Notes on a computed binder for a winged helix-turn-helix regulator

The target is a winged helix-turn-helix transcriptional regulator from Bifidobacterium, possibly one domain of it, and the binder is a minibinder of 63 residues.

Target sequence: MLTRGDITLDSTRRLVFRDHGRTLVKLTPKEYGILLELMRAEGGYVTAHELYDAVWDEPTAADPTDVIKTTIYSLRRKLADREAIVSTRGEGYRLQ
Starting binder sequence: MKFSKEIQKFLDKNLTKKEREAFEKSYAFASGGKGWPDEPTKDFLWSFLMDEGLDDALAALAA

Computed backbone of the complex, before any changes:
Amino acid sequence: MLTRGDITLDSTRRLVFRDHGRTLVKLTPKEYGILLELMRAEGGYVTAHELYDAVWDEPTAADPTDVIKTTIYSLRRKLADREAIVSTRGEGYRLQ
Amino acid sequence: MKFSKEIQKFLDKNLTKKEREAFEKSYAFASGGKGWPDEPTKDFLWSFLMDEGLDDALAALAA
């Protein structure tokens, strides 16, 4: 059971909750994988390439930046918090 | 890619030409080339501005 802010992640059941456990959030496998990596980083930055390498099963044939941006966008919407995941150019993404 | 008048005005006022082109490229990728209604488009714009560090534009979008 991982907890950060209002987010709870149950890695055994692959369940994610927001609002301090009150609301179930349905994530795709890729969205779940990204969130898990960000939770494990405990507020540390994870680059787009690191996220891609951790979550996708294949080497990228193209720049993963757009795939990661798109997945992070979807994840931000599903977490209902535009600022839950922040980014800094050159550093990547982190959970606040 | 065709944006509503509100969104196009925001892009014209708050982004450089280069920044607009980058946004349009990322948006086309994310939306599968079809575009989205205004609500998800504004949310993607927020996400793009945050990721690119365009803080003045981000503040303008929040206003």
């Amino acid at each position: 059971m991982l907890t950060r802010g209002d987010i709870t992640l149950d890695s055994t059941r692959r369940l994610v909750f927001r609002d301090h456990g009150r609301t179930l959030v349905k994530l795709t496998p890729k969205e779940y994988g990204i969130l898990l990596e960000l939770m494990r980083a405990e507020g540390g930055y994870v680059t787009a390439h690191e996220l891609y390498d951790a979550v996708w099963d294949e080497p990228t044939a193209a720049d993963p930046t757009d795939v990661i941006k798109t997945t992070i966008y979807s994840l931000r919407r599903k977490l209902a918090d535009r600022e839950a995941i922040v980014s800094t150019r050159g550093e990547g993404y982190r959970l606040q | 890619m065709k944006f509503s008048k509100e969104i196009q005005k925001f892009l014209d006022k708050n982004l450089t030409k280069k920044e607009r082109e980058a946004f349009e490229k990322s948006y086309a990728f994310a939306s599968g080339g079809k575009g989205w209604p205004d609500e998800p488009t504004k949310d993607f714009l927020w996400s793009f501005l945050m990721d690119e560090g365009l803080d003045d534009a981000l503040a303008a979008l929040a206003a």

The structures and outcomes below all come from computer models; nobody has tested any of them at the bench.

The site runs along target helix residues D66, V67, K69, T70, Y73, R76 and R77, and takes in S87 and Y93 on strands and R82, E83 and R89 in loops. It is rich in positive charge, with a small greasy patch around V67 and T70 and an aromatic ring at Y73.

The starting binder covers this site with helix 2, the loop after it and helix 3. From helix 2, S26 hydrogen-bonds to D66, F29 lies against D66 and V67, and A30 sits on T70. From the loop, W36 rests on Y73. Helix 3 does the rest. E39 forms a salt bridge with R77, and D43 with R77 and R82. The backbone of P40 hydrogen-bonds to Y73, F44 and S47 pack against Y73, and S47 also hydrogen-bonds to R76. W46 covers R82. D51 forms salt bridges with K69 and R76, hydrogen-bonds to S87 and Y93, and packs on Y93, while E52 pairs with K69. Each trial below changes the running best, which at first is this starting design.

Trial 1 is E52S, on helix 3. On this prediction, E52S would make binding no different, so the running best stays as it is. E52 forms a salt bridge with K69, and S52 hardly reaches that lysine. D51 also loses its salt bridge with K69 and its hydrogen bond to Y93. Serine is short and uncharged, so the lost contacts make sense; why they cost nothing overall is not clear from the contacts.

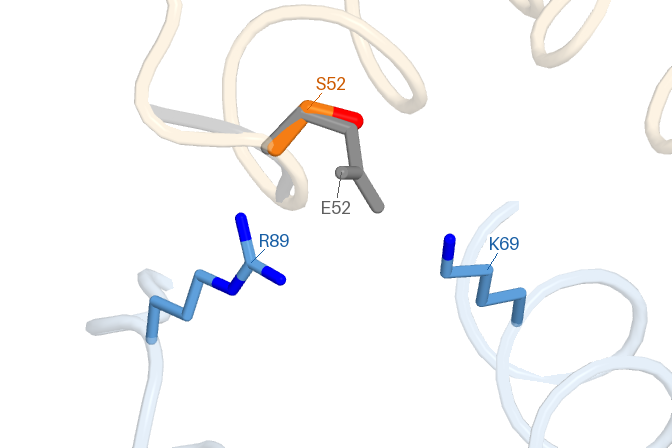
E52S, with the old side chain in gray, the new one in orange and target residues K69 and R89 in blue. Each close-up shows one of several predicted models, with close polar atoms joined by dashes; some don't hold up in repeat predictions, and the text doesn't count them.

Trial 2 is D51E, one position earlier on helix 3. In this model, D51E appears to leave the binder much worse at binding the target, and D51 is kept. D51 is the busiest residue in the interface, touching K69, R76, S87 and Y93. With E51 the model no longer settles on a trustworthy placement, so no new contacts can be read. The charge is unchanged, so the likely problem is length: glutamate is one carbon longer, perhaps too long for this spot.

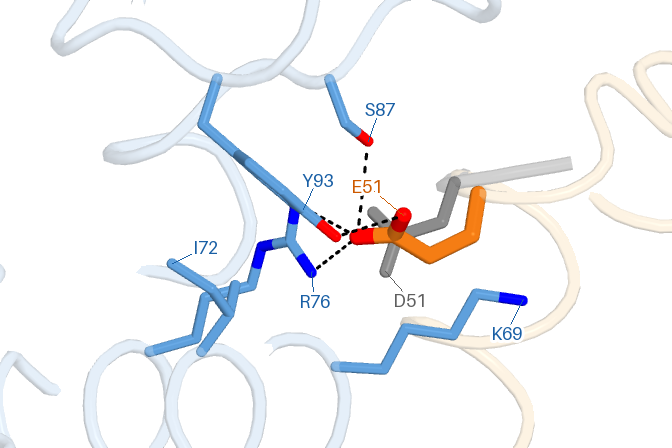
D51E, shown with target residues K69, I72, R76, S87 and Y93.

Trial 3 is W46D, on helix 3. With W46D in place, binding to the target is predicted to be weaker than for the running best, which is unchanged. W46 lies against R82, and D46 forms a salt bridge with R82 instead. F29 gains packing on T70 and D43 gains packing on Y73, but E39 loses its salt bridge with R77. The new charge pair does not make up for the change, perhaps because aspartate gives up the broad surface of tryptophan.

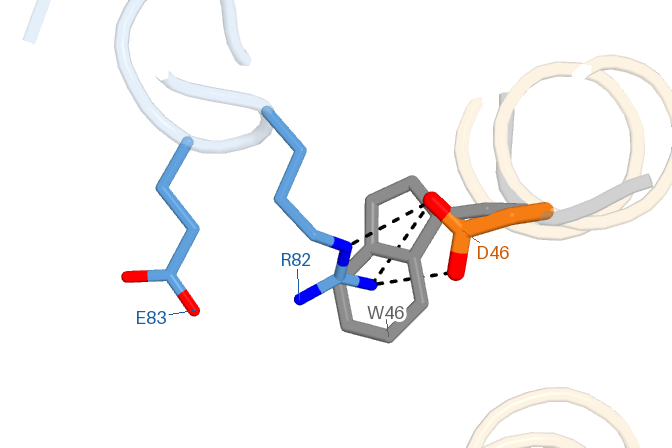
W46D, shown with target residues R82 and E83.

Trial 4 is S26K, on helix 2. On this prediction, S26K would make binding far weaker, and S26 stays. The serine hydrogen-bonds to D66. A lysine has the right charge to pair with that aspartate, yet the model finds no dependable pose for the complex. A reasonable inference is that the long side chain does not fit where the small serine did.

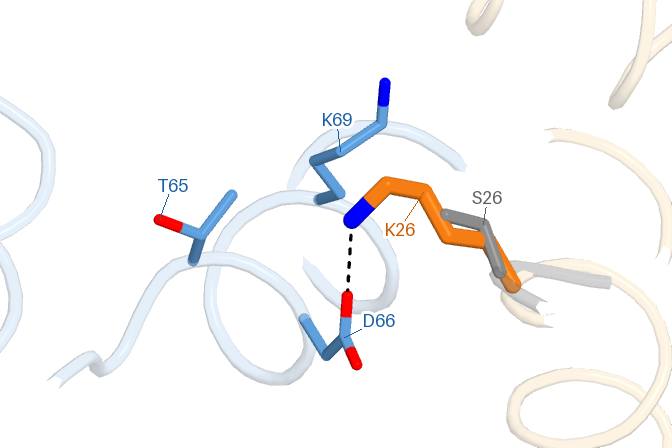
S26K, shown with target residues T65, D66 and K69.

Trial 5 is W46Q, back at the position facing R82. In this model, W46Q appears to leave the binder much worse at binding the target, so the tryptophan is retained. W46 packs on R82; for Q46 the predicted complex is too uncertain to read any contacts. Glutamine is polar and smaller, with neither the wide ring of tryptophan nor the charge that D46 brought, which may be why it fares worse than W46D.

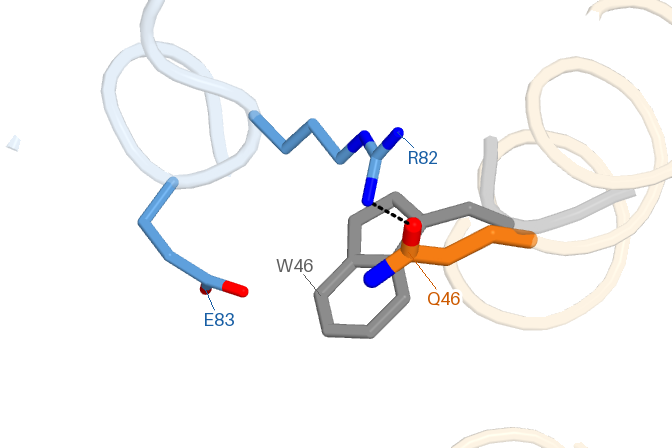
W46Q, shown with target residues R82 and E83.

Trial 6 is E39D/F44Q, two swaps on helix 3. With E39D/F44Q in place, binding to the target is predicted to be far weaker than for the running best, and neither swap is carried forward. E39 pairs with R77 and F44 packs on Y73, but the altered binder has no reliable pose. Replacing an aromatic ring with a polar chain beside Y73 is a plausible cause, though the two swaps came together and cannot be separated here.

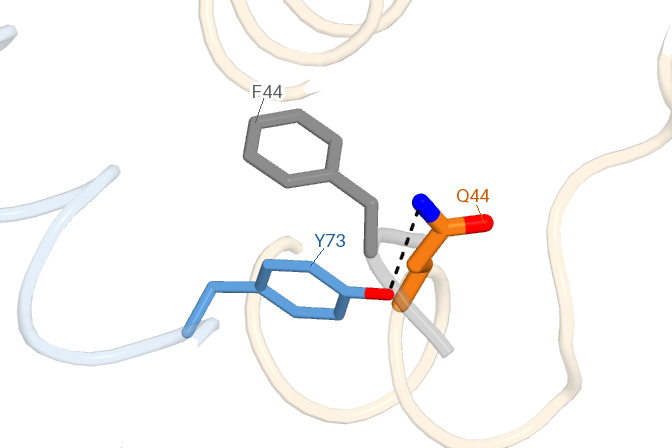
F44Q, from the double swap E39D/F44Q, shown with target residue Y73.

Trial 7 is W46H. On this prediction, W46H would make binding weaker, and W46 remains. H46 still packs on R82, as the tryptophan does. K25 gains a salt bridge with D66, F29 reaches T70 and D43 reaches Y73, while E39 loses its salt bridge with R77 and D51 loses the one with K69. Histidine is aromatic but smaller than tryptophan, so size may matter here as well as the ring.

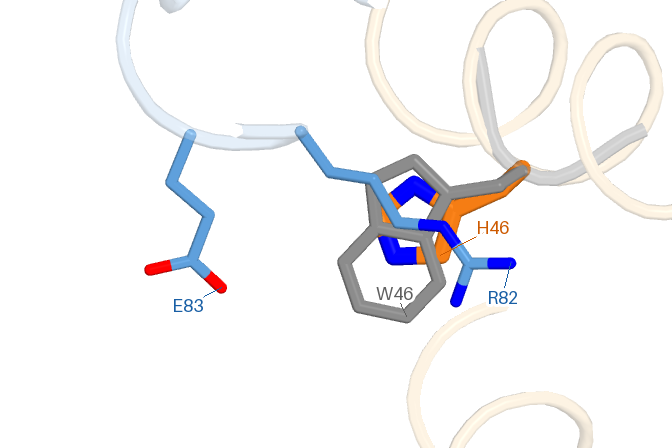
W46H, shown with target residues R82 and E83.

Trial 8 is F29H/F44V, one swap on helix 2 and one on helix 3. In this model, F29H/F44V appears to leave the binder much worse at binding the target, and both phenylalanines are kept. F29 lies on D66 and V67, and F44 on Y73. Neither replacement can be placed with confidence. Both swaps shrink a greasy aromatic residue, and H29 is also more polar, which fits a loss of packing, but the trial cannot say which swap does the harm.

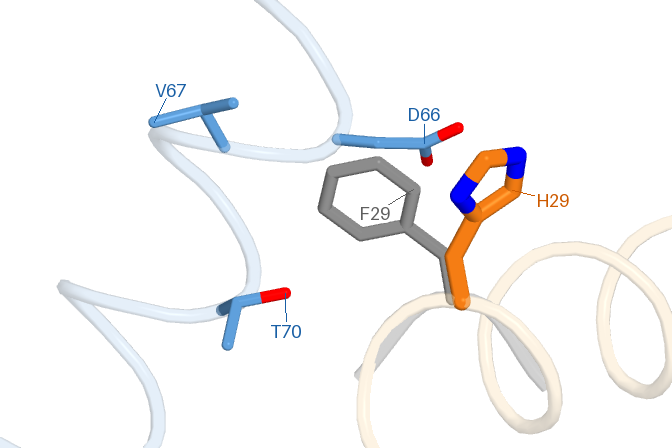
F29H, from the double swap F29H/F44V, laid onto the earlier design's pose and shown with target residues D66, V67 and T70.

Trial 9 is A22S/D43L, on helices 2 and 3. With A22S/D43L in place, binding to the target is predicted to be stronger than for the running best, so this double swap becomes the new running best. Position 22 has no steady contact with the target before or after. D43 packs on R77 and forms salt bridges with R77 and R82; L43 gives up those charge pairs and packs on Y73, R77 and R82. E39 loses its salt bridge with R77. Leucine may gain by spreading a greasy surface over the ring of Y73 and the carbon chains of the arginines, though the trial does not isolate it from A22S.

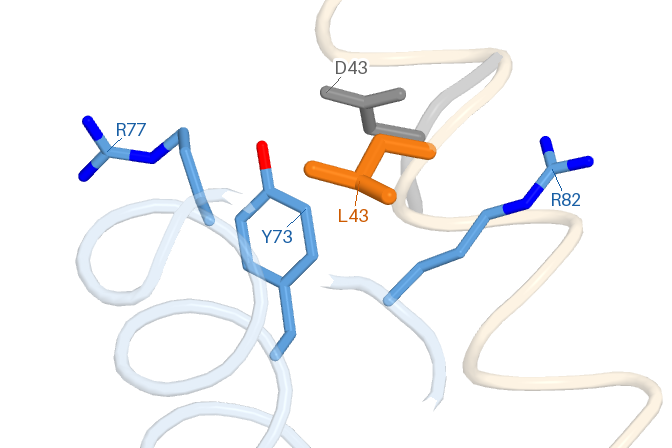
D43L, from the double swap A22S/D43L, shown with target residues Y73, R77 and R82.

Trial 10 is F29G/L43D, which puts the original aspartate back at position 43 and strips the side chain from position 29. On this prediction, F29G/L43D would make binding far weaker, and F29 and L43 both stay. F29 packs on D66 and V67, and L43 on Y73, R77 and R82; with the swaps, the model gives no pose worth reading. Glycine has no side chain to cover V67, a likely part of the loss, but L43D may contribute too.

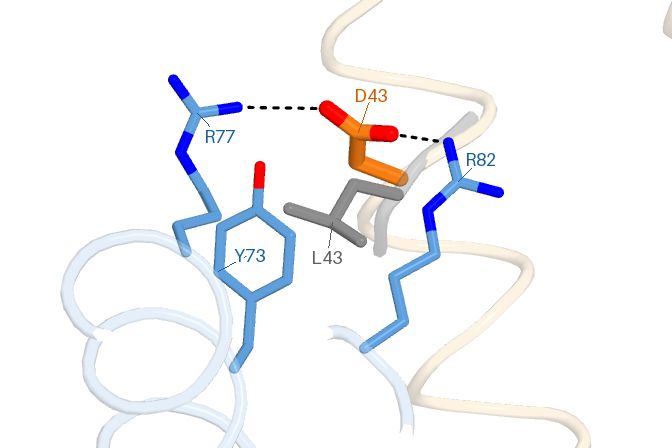
L43D, from the double swap F29G/L43D, shown with target residues Y73, R77 and R82.

Trial 11 is E6K/L43D, on helices 1 and 3. In this model, E6K/L43D appears to leave the binder worse at binding the target, and the running best keeps E6 and L43. Position 6 has no steady target contact in either version. D43 still packs on Y73 and pairs with R82, but the packing on R77 goes. K25 gains a salt bridge with D66, W46 loses a hydrogen bond to the backbone of R82, and M50 loses packing on V86. The smaller greasy surface at position 43 could explain the drop, with E6K as an untested partner.

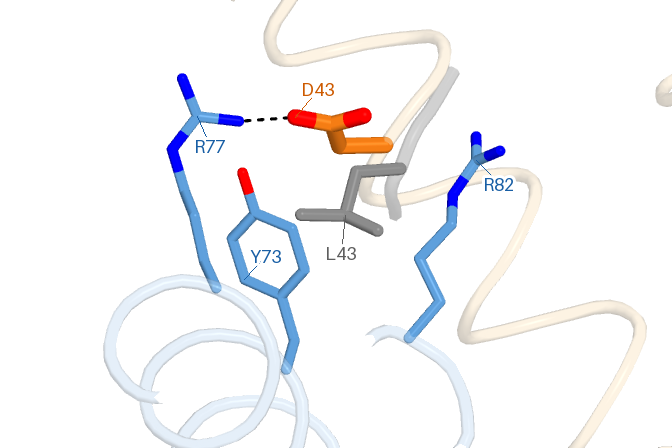
L43D, from the double swap E6K/L43D, shown with target residues Y73, R77 and R82.

Trial 12 is P40V, on helix 3. With P40V in place, binding to the target is predicted to be far weaker than for the running best, and the proline stays. The backbone of P40 hydrogen-bonds to Y73, whereas V40 makes only slight contact with that tyrosine. D51 also loses its salt bridge with K69. Proline's ring restricts the backbone in a way valine does not, so the swap may disturb how this stretch is held, but the contacts alone do not account for so large a drop.

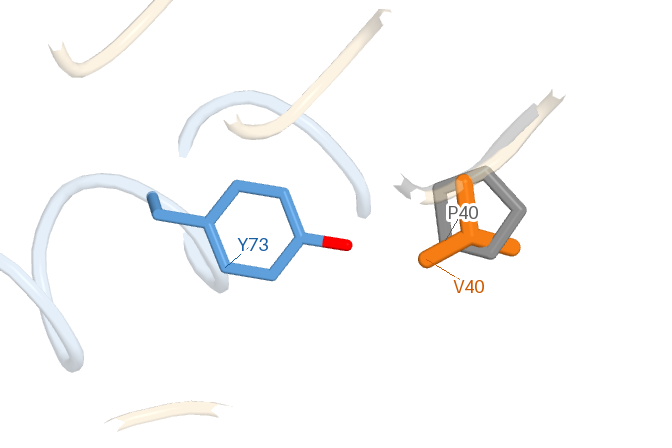
P40V, shown with target residue Y73.

Trial 13 is F48W, on helix 3. On this prediction, F48W would make binding stronger, and W48 enters the running best. F48 has no steady target contact, and W48 only grazes K69. Around it, the backbone of S47 gains a hydrogen bond to R76 and D51 gains packing on K69, while D51 loses its salt bridge with K69 and P40 loses its backbone hydrogen bond to Y73. The larger ring may offer more surface near K69, but these mixed changes do not really explain the gain.

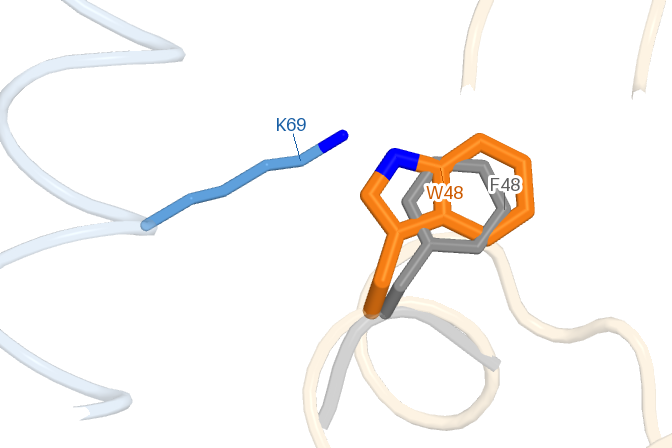
F48W, shown with target residue K69.

Trial 14 is F44L, a single swap at the position facing Y73. In this model, F44L appears to leave the binder much worse at binding the target, so F44 is kept. The phenylalanine packs on Y73; with L44 the modelled pose is not one to trust. Leucine is greasy too but has no aromatic ring, which suggests that greasiness alone is not enough beside this tyrosine.

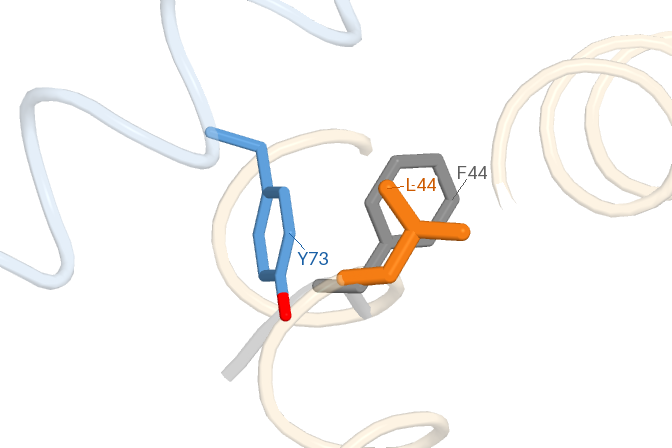
F44L, shown with target residue Y73.

Trial 15 is S26G, on helix 2. With S26G in place, binding to the target is predicted to be weaker than for the running best, which keeps its serine. S26 hydrogen-bonds to D66, and G26 makes only a faint contact there. Glycine has no side chain to form that bond, which is the simplest reading of the loss.

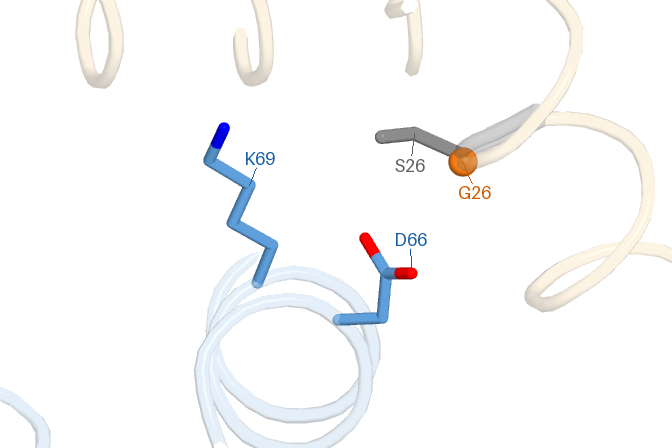
S26G, shown with target residues D66 and K69.

Trial 16 is A62D, on helix 4, near the end of the binder. On this prediction, A62D would make binding stronger, and D62 joins the running best. A62 has no steady target contact, while D62 forms a salt bridge with R82. The backbone of P40 regains its hydrogen bond to Y73, and M50 loses packing on V86. An added negative charge facing a positive arginine is a sensible source of the gain.

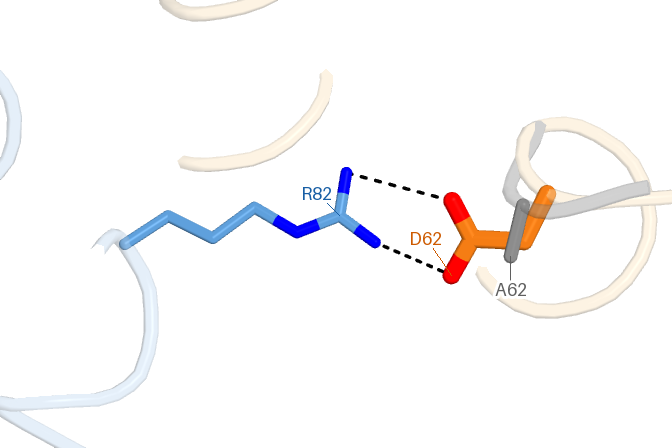
A62D, shown with target residue R82.

Trial 17 is D62Q, at that same position. In this model, D62Q appears to leave the binder much worse at binding the target, so D62 stays. The salt bridge with R82 disappears, and Q62 has little contact with the arginine. Glutamine is polar but uncharged, so it cannot replace the charge pair, though one lost salt bridge seems a thin explanation for so large a fall.

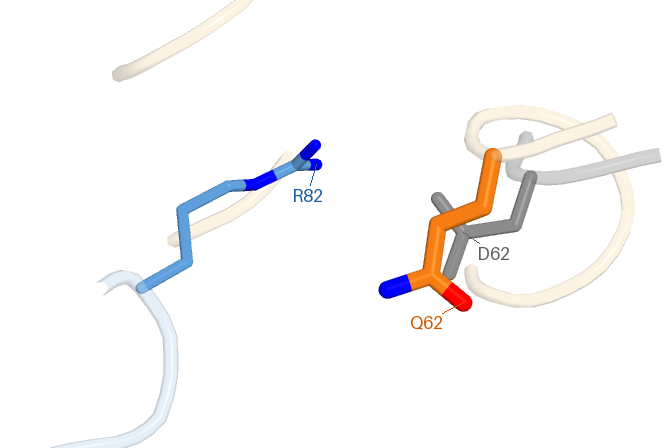
D62Q, shown with target residue R82.

Trial 18 is L43I/F44Y, two neighbors on helix 3. With L43I/F44Y in place, binding to the target is predicted to be far weaker than for the running best, and L43 and F44 are retained. I43 still packs on Y73 and R77 but loses R82, while Y44 packs on Y73 as F44 does. S26 loses its hydrogen bond to D66, and the backbone of P40 loses its own to Y73. Isoleucine's different branching or tyrosine's added hydroxyl could upset the fit, and the trial cannot tell which.

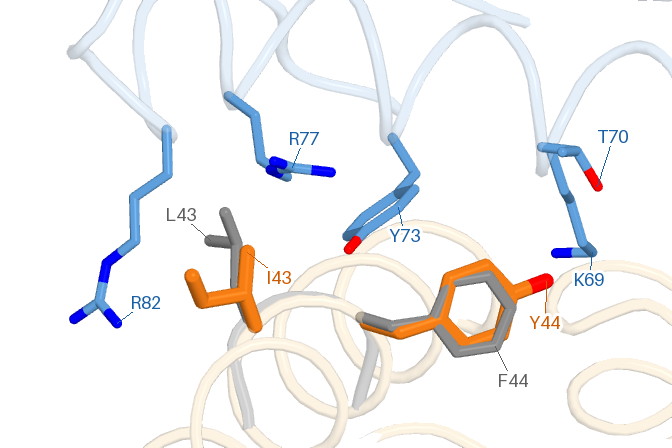
L43I/F44Y, shown with target residues K69, T70, Y73, R77 and R82.

The overall best is therefore the running best set in trial 16, which carries A22S, D43L, F48W and A62D. It is predicted to bind far better than the starting design, with a confidently modelled interface.

Final binder sequence: MKFSKEIQKFLDKNLTKKERESFEKSYAFASGGKGWPDEPTKLFLWSWLMDEGLDDALAALDA

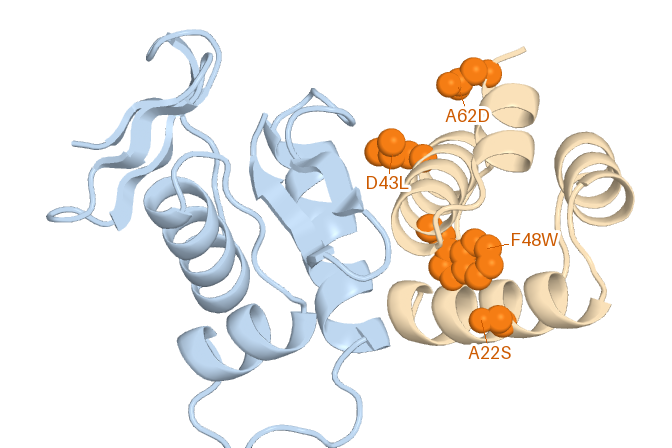
The whole final complex, with the target in pale blue, the binder in pale orange and the side chains that differ from the start as orange spheres.

What does this target want from a binder? The predictions favor a greasy, aromatic center ringed by well-placed polar and charged residues. At position 44, facing Y73, they favor phenylalanine: leucine alone is much worse, and glutamine, valine and tyrosine each fail in company with another swap. At 46, over R82, they favor tryptophan, since aspartate, histidine and glutamine all lose ground. At 29, near V67 and T70, a large aromatic looks right, though both swaps there came with others. At 43, leucine looks better than aspartate or isoleucine, with the same caution.

Among the polar positions, 26 favors a small side chain that can hydrogen-bond to D66, as both glycine and lysine do worse. Position 51 favors aspartate, and even glutamate is poorly tolerated. At 62, an acid facing R82 is favored over alanine or glutamine. Position 40 favors proline over valine, and 48 favors tryptophan over phenylalanine, for reasons the contacts leave open. Position 52 seems more forgiving, at least in the starting design, where serine does as well as glutamate.

The things to avoid are shrinking the aromatic residues, putting a long chain where S26 sits, and assuming that any opposite charge will help. W46D gains a salt bridge and is still predicted to bind less well, while D43L gives up salt bridges in a double swap predicted to bind better. Here, charge seems to pay when it adds to the packed surface, as at position 62, more than when it replaces it.